User: What surface of the target does this binder cover? The target is the E2 binding domain-containing protein of Eptatretus burgeri, and the design is a 75-residue minibinder.

Target: MVFNDADGLYTYTYEAEQKEDCAACSQIPQDLTFPSSAKLQHVLNHLMESSALQMKCPAITATIHGRNKTLYMQTVASIEERTRPNLTKTLTELGLSDGQELAVADVTSPQTLLFRLCLKSGA

Starting design: SPPPPPSPGEAALRRALIKAAEKILEKLYEIELKLDEEDKKGKSKPTKKEKELIARILQAMQLAAIPILAMLYNQ

Structure prediction before any mutation:
Amino acid sequence: MVFNDADGLYTYTYEAEQKEDCAACSQIPQDLTFPSSAKLQHVLNHLMESSALQMKCPAITATIHGRNKTLYMQTVASIEERTRPNLTKTLTELGLSDGQELAVADVTSPQTLLFRLCLKSGA
Amino acid sequence: SPPPPPSPGEAALRRALIKAAEKILEKLYEIELKLDEEDKKGKSKPTKKEKELIARILQAMQLAAIPILAMLYNQ
């Protein structure tokens, strides 16, 4: 004997299981580790020279104390000139703390990559 | 046979789009600097939530424009 009466309740479980995905949260940041005394130049060099990244003309931004900050951008000459002095500042002088997210774009890819700074101080 | 050169209209459009993208990035940076200046003066016009939303919008627009510029340069 076959009954077909048990299937009418499928929709109840869907509402409990279906959650809206955060589209802005679709990317998981990659970890970058530097000493807290490192300069922004060291971060830039890593982005360009790492065999996994090999970025070209990276634009480095962060949100610091509720403000977007363009840390370094080479893509537009007037902005490069204005941000170039940041390259010789340490990460802590720029207001970057442990756990700081960086958003980085480069000219060889249409993708923006998210990074998370892991700052290490002395033993 | 060699590929034909891009038409004058296509070249002009590409240059105009590059210039527009650069202009957008320059304006976004000027807004960033103006907001920094207002913070230094102790003006607290927006709430903390509004500050964070504005920062996310500016960052999103800025980071969207860079790949567009890259595509335009790559022909």

Advisor: Two binder helices cover a patch of strands, loops and a short helical stretch. It includes the target's polar run from Arg67 to Thr70 and nonpolar residues such as Met73, Val76 and Ala105. Nothing here is assayed; all structures and effects on binding are a model's predictions.

User: With the start as the working design, what do isoleucine in place of both Leu35 and Leu63, lysine in place of Ile66 and glycine in place of Ala70 do to binding?

Advisor: They weaken predicted binding. Lys66 lies against the target's Ala59, Met73 and Ala105, plausibly a poor setting for a charge. Ile35 and Gly70 only graze target Arg67 and Val107, so blame may be shared.

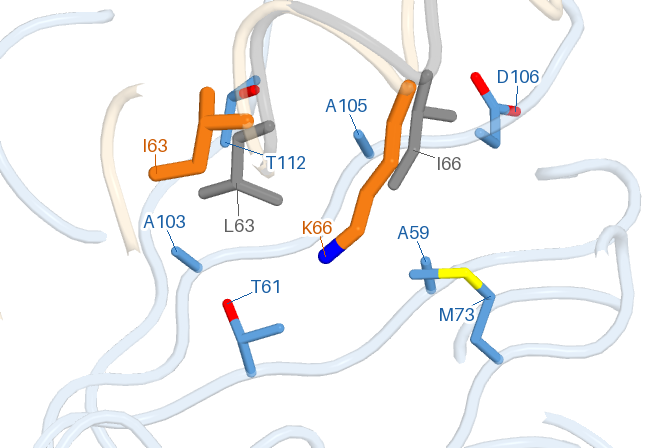
Lysine in place of Ile66 and isoleucine in place of Leu63 near target Met73 and Thr112, with old side chains gray, new ones orange and target residues blue. In every panel, a dashed line is a polar contact in that particular model; the description keeps to bonds found in a majority of the models.

User: Does asparagine in place of Leu35 leave binding intact?

Advisor: Yes, essentially untouched in the prediction. Asparagine rests against target Arg67 as leucine does, suggesting this contact needs no hydrophobic residue. The edit is not kept.

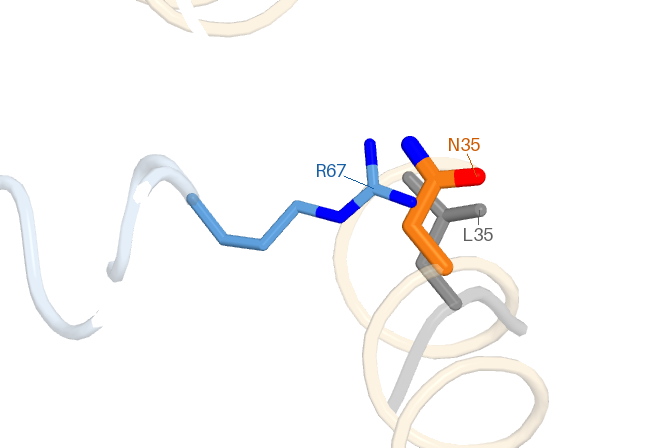
Asparagine in place of Leu35 beside target Arg67.

User: Which way does binding move with glutamine in place of Tyr29, tyrosine in place of Asp36, leucine in place of Lys51 and histidine in place of Gln59?

Advisor: Sharply downward, by prediction. This candidate cannot be placed reliably on the target. It gives up the ring lying on target Ile79 and Arg82 and the acid paired with target Lys69, either of which may matter.

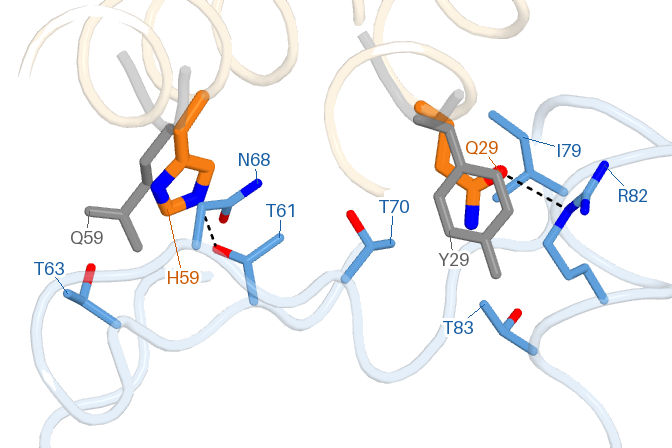
Glutamine in place of Tyr29 and histidine in place of Gln59, with target Thr61, Ile79 and Arg82.

User: How would you characterise the impact of phenylalanine in place of Tyr29 on the bound state?

Advisor: The modelled bound state is about as stable. Both rings contact the target's Thr70, Ile79, Arg82 and Thr83, so the hydroxyl appears dispensable. The working design retains tyrosine.

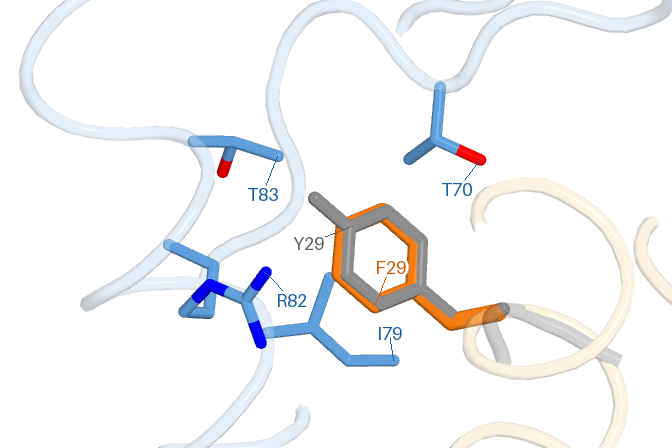
Phenylalanine in place of Tyr29 among target Thr70, Ile79, Arg82 and Thr83.

User: What do isoleucine in place of Leu25, valine in place of Glu32, asparagine in place of Leu35 and tyrosine in place of Leu58 do to binding?

Advisor: They greatly weaken predicted binding, leaving no trustworthy bound arrangement. Valine cannot reproduce Glu32's hydrogen bonds to target Asn68 and Thr70, a plausible cause that this candidate does not isolate.

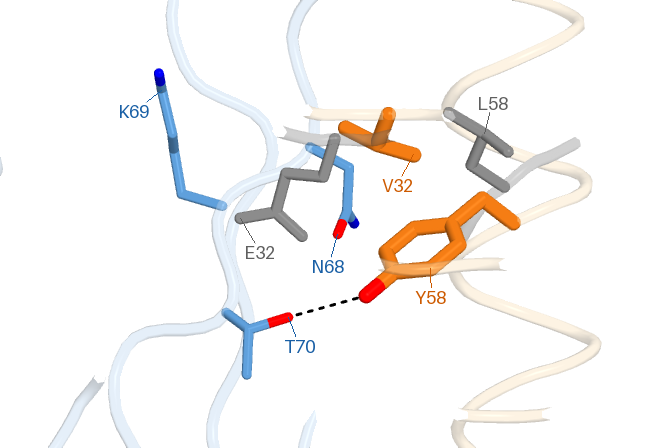
Valine in place of Glu32 and tyrosine in place of Leu58, with target Asn68, Lys69 and Thr70.

User: Do isoleucine in place of Leu25, threonine in place of Glu32, aspartate in place of Lys51 and tyrosine in place of Leu63 leave binding intact?

Advisor: No, they are predicted to impair it severely. The short Thr32 only brushes target Asn68, and binder Gln59 and Gln62 lose hydrogen bonds too. A new salt bridge from Asp51 to target Arg67 apparently cannot compensate, nor can Ile25 reaching target Met73.

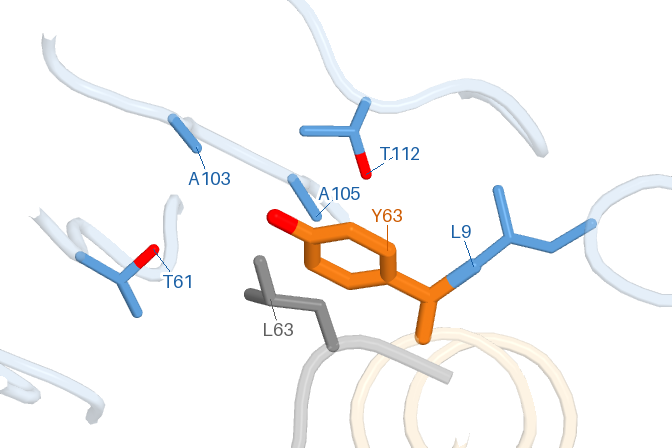
Tyrosine in place of Leu63 near target Thr61, Ala103, Ala105 and Thr112.

User: Which way does binding move with glutamine in place of Glu32, aspartate in place of both Leu35 and Ala55, and asparagine in place of Asp39?

Advisor: Steeply downward in the prediction. Gln32 still hydrogen-bonds to target Thr70, and Asp35 takes over the salt bridge to target Arg67 from position 39, while Asp55 makes little contact. These contacts do not explain so large a drop.

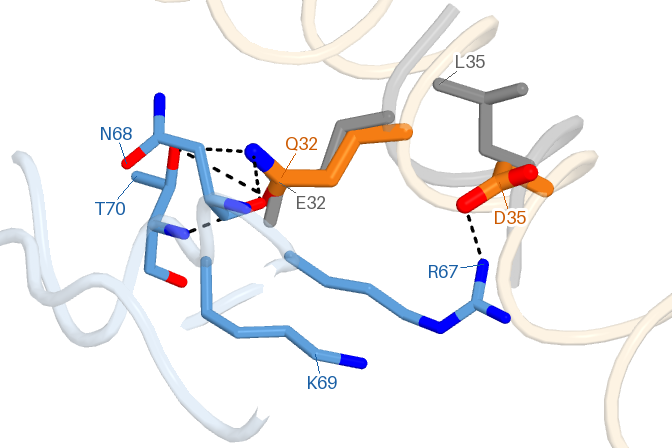
Glutamine in place of Glu32 and aspartate in place of Leu35 along target Arg67 to Thr70.

User: How is the bound state affected by methionine in place of both Leu25 and Leu33, glycine in place of Gln62 and glutamate in place of Leu69?

Advisor: It is destabilised in the model. Glycine forfeits Gln62's hydrogen bonds to target Asn68 and Thr70 and may loosen the helix. Glu69 also loses most of leucine's contact with target Thr75, so the cause is not isolated.

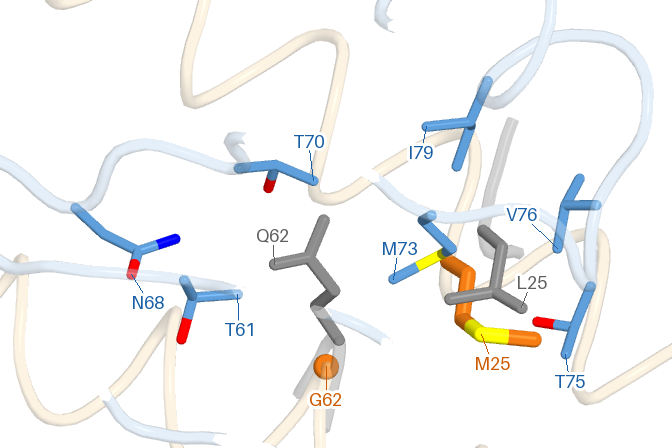
Methionine in place of Leu25 and glycine in place of Gln62 near target Asn68, Met73 and Val76.

User: What does proline in place of Ala55 do to binding?

Advisor: It weakens predicted binding. Proline touches target Gly66 and Asn68 as well as Arg67, but binder Lys51 loses its packing against that arginine. Lacking a backbone amide hydrogen, proline may disturb the helix here.

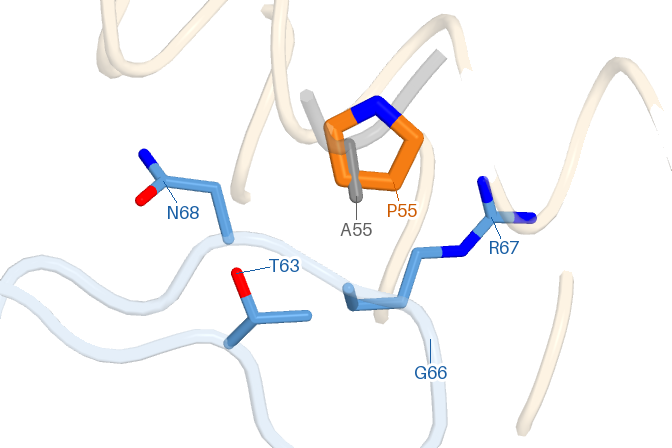
Proline in place of Ala55 beside target Gly66, Arg67 and Asn68.

User: Does phenylalanine in place of Glu26 leave binding intact?

Advisor: Yes, predicted binding holds steady. Glutamate touches target Val76 and hydrogen-bonds to target Ser78, whereas the ring simply leans on that serine. The bond seems optional, and the edit is not kept.

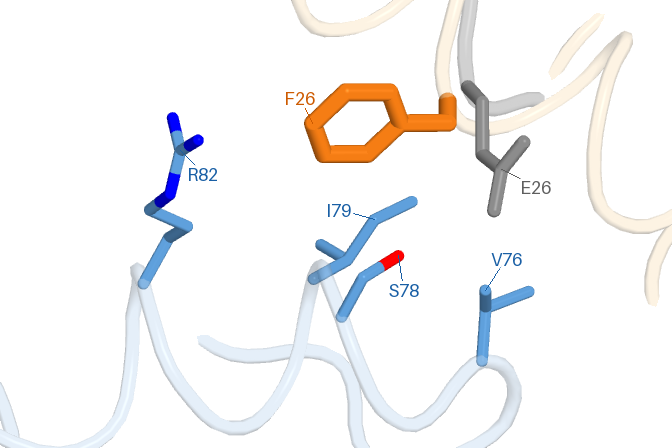
Phenylalanine in place of Glu26 near target Val76 and Ser78.

User: For histidine in place of Gln59, what is the direction of any change in binding?

Advisor: No directional change is predicted. Histidine preserves the hydrogen bond to target Thr61 and adds one to target Asn68, while binder Leu35 loses its contact with target Arg67. Either polar residue seems to serve, and glutamine stays.

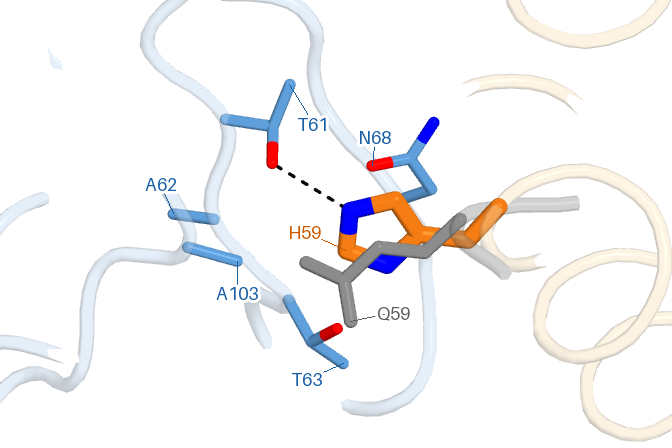
Histidine in place of Gln59 near target Thr61 and Asn68.

User: How is the bound state affected by lysine in place of Ala11, alanine in place of Leu35, glycine in place of Leu63 and threonine in place of Ala65?

Advisor: Its computed stability is essentially unaltered. Positions 11 and 65 make no lasting contact, and Ala35 still meets target Arg67. Gly63 scarcely reaches target Thr112 and binder Gln59 loses its contacts, suggesting these are expendable. Nothing carries forward.

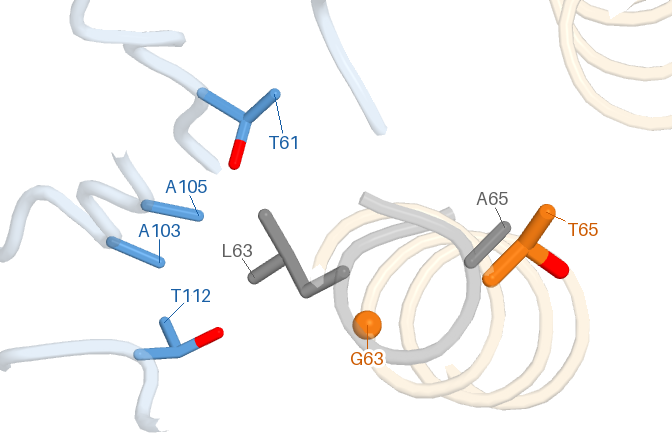
Glycine in place of Leu63 and threonine in place of Ala65, with target Thr61 and Thr112.

User: What does arginine in place of Glu32 do to binding?

Advisor: It weakens predicted binding drastically, and no dependable complex emerges. Glutamate hydrogen-bonds to target Asn68 and to both side chain and backbone of target Thr70. Arginine probably cannot substitute as an acceptor, and it would bring positive charge near target Lys69.

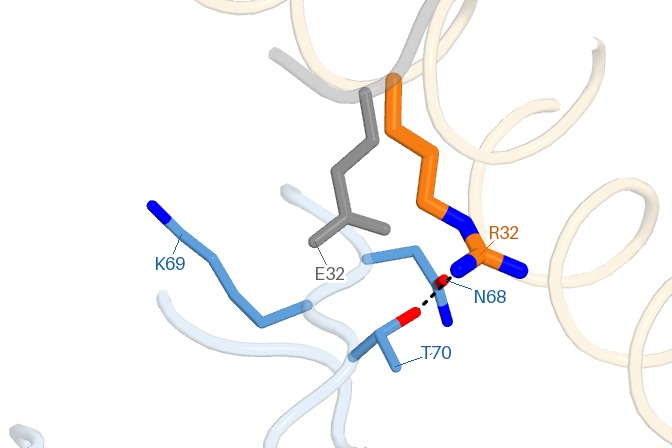
Arginine in place of Glu32, with target Asn68, Lys69 and Thr70.

User: Do tyrosine in place of Asp39, serine in place of Gln62, isoleucine in place of Leu63 and tryptophan in place of Leu69 leave binding intact?

Advisor: No, they impair predicted binding. Serine seems too short for Gln62's hydrogen bonds to target Asn68 and Thr70. Tyr39 trades a salt bridge with target Arg67 for packing, although binder Asp36 takes up that pairing. Trp69 reaches target Val107 without rescuing the candidate.

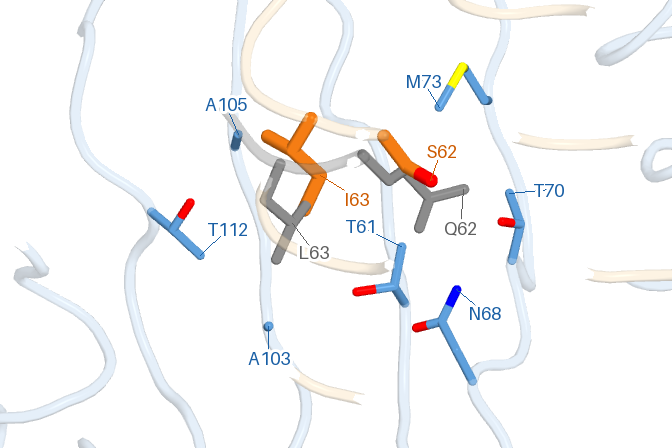
Isoleucine in place of Leu63 and serine in place of Gln62 near target Thr61, Asn68 and Thr70.

User: For phenylalanine in place of Leu63, which way does binding move?

Advisor: Upward: predicted binding improves. Leucine rests on target Thr112, while the ring also covers the target's Thr61, Ala103 and Ala105. Broader packing over these small side chains probably explains the gain. This candidate becomes the working design.

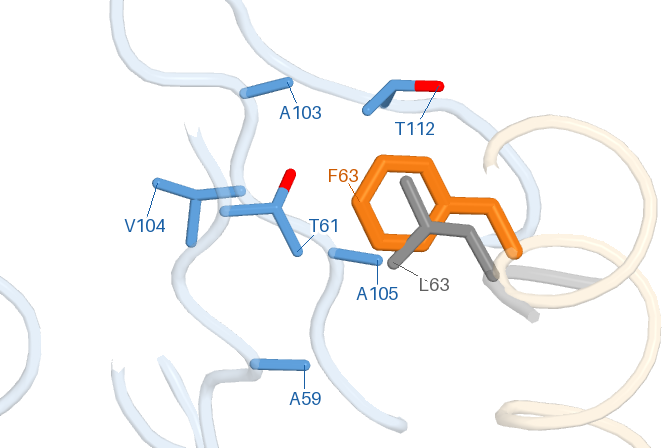
Phenylalanine in place of Leu63 near target Thr61, Ala103, Ala105 and Thr112, with the old binder laid onto the new pose.

User: How is the bound state affected by lysine in place of Glu22, leucine in place of Phe63, valine in place of Ile66 and glycine in place of Pro67?

Advisor: It is stabilised in the model. Leu63 surrenders most of the ring's packing, but Val66 meets target Thr75 and Asp106 besides Ala105, and Lys22 keeps the contact with target Val76. Binder Leu25, Ala70 and Met71 gain contacts with target Met73, Ser109 and Pro110, respectively. Smaller residues may let the helix settle differently, though no edit earns individual credit. All four enter the working design.

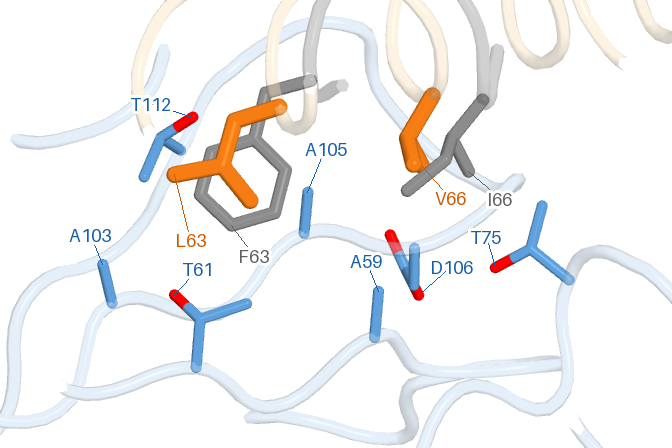
Leucine in place of Phe63 and valine in place of Ile66 near target Thr75, Ala105, Asp106 and Thr112.

User: What do glutamate in place of Lys22, lysine in place of Glu52, isoleucine in place of Val66 and proline in place of Gly67 do to binding?

Advisor: They weaken predicted binding. Ile66 and Pro67 both pack against the target, but position 66 loses target Asp106, Ala70 loses target Ser109, and Lys52 has no stable partner. The reversals may undo a better fit, although the edit at 52 could contribute. The working design stands.

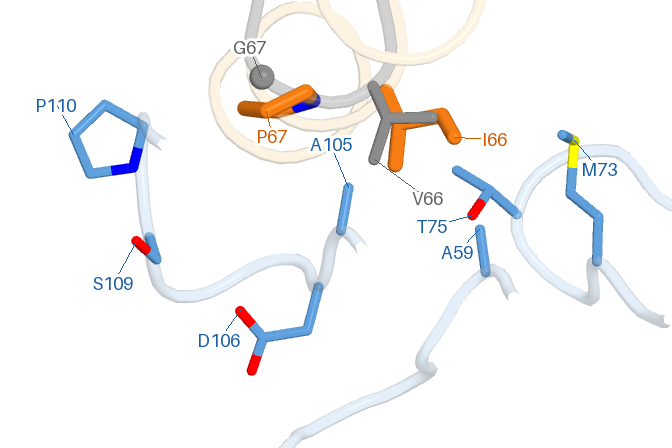
Isoleucine in place of Val66 and proline in place of Gly67 near target Asp106, Ser109 and Pro110.

User: Which design comes out best overall?

Advisor: The one with lysine in place of Glu22, valine in place of Ile66 and glycine in place of Pro67. It is predicted to bind better than the start, with a confidently modelled interface.

Final design: SPPPPPSPGEAALRRALIKAAKKILEKLYEIELKLDEEDKKGKSKPTKKEKELIARILQAMQLAAVGILAMLYNQ

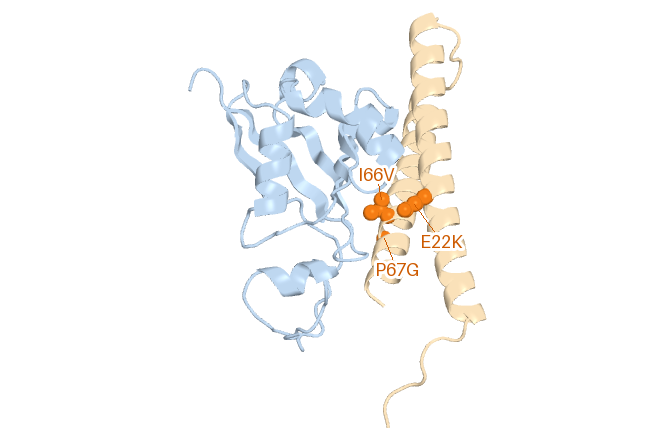
The final complex, with the target pale blue, the binder pale orange and side chains that differ from the start as orange spheres.

User: What does this target want from a binder?

Advisor: The predictions favor polar side chains long enough to hydrogen-bond around target Asn68 and Thr70: Glu32 above all, and probably Gln62. The best design also has an aromatic ring at 29 against the target's helix, with Asp36 and Asp39 pairing with target Lys69 and Arg67.

Near target Ala105, they favor close packing, from either Phe63 or, better, Val66 and Gly67 together with Lys22 and Leu63. Binder positions 26, 35 and 59 tolerate some variation. The predictions argue against arginine at 32 and proline at 55 and, less certainly because those edits come in groups, against other replacements at 32, short residues at 62 and lysine at 66.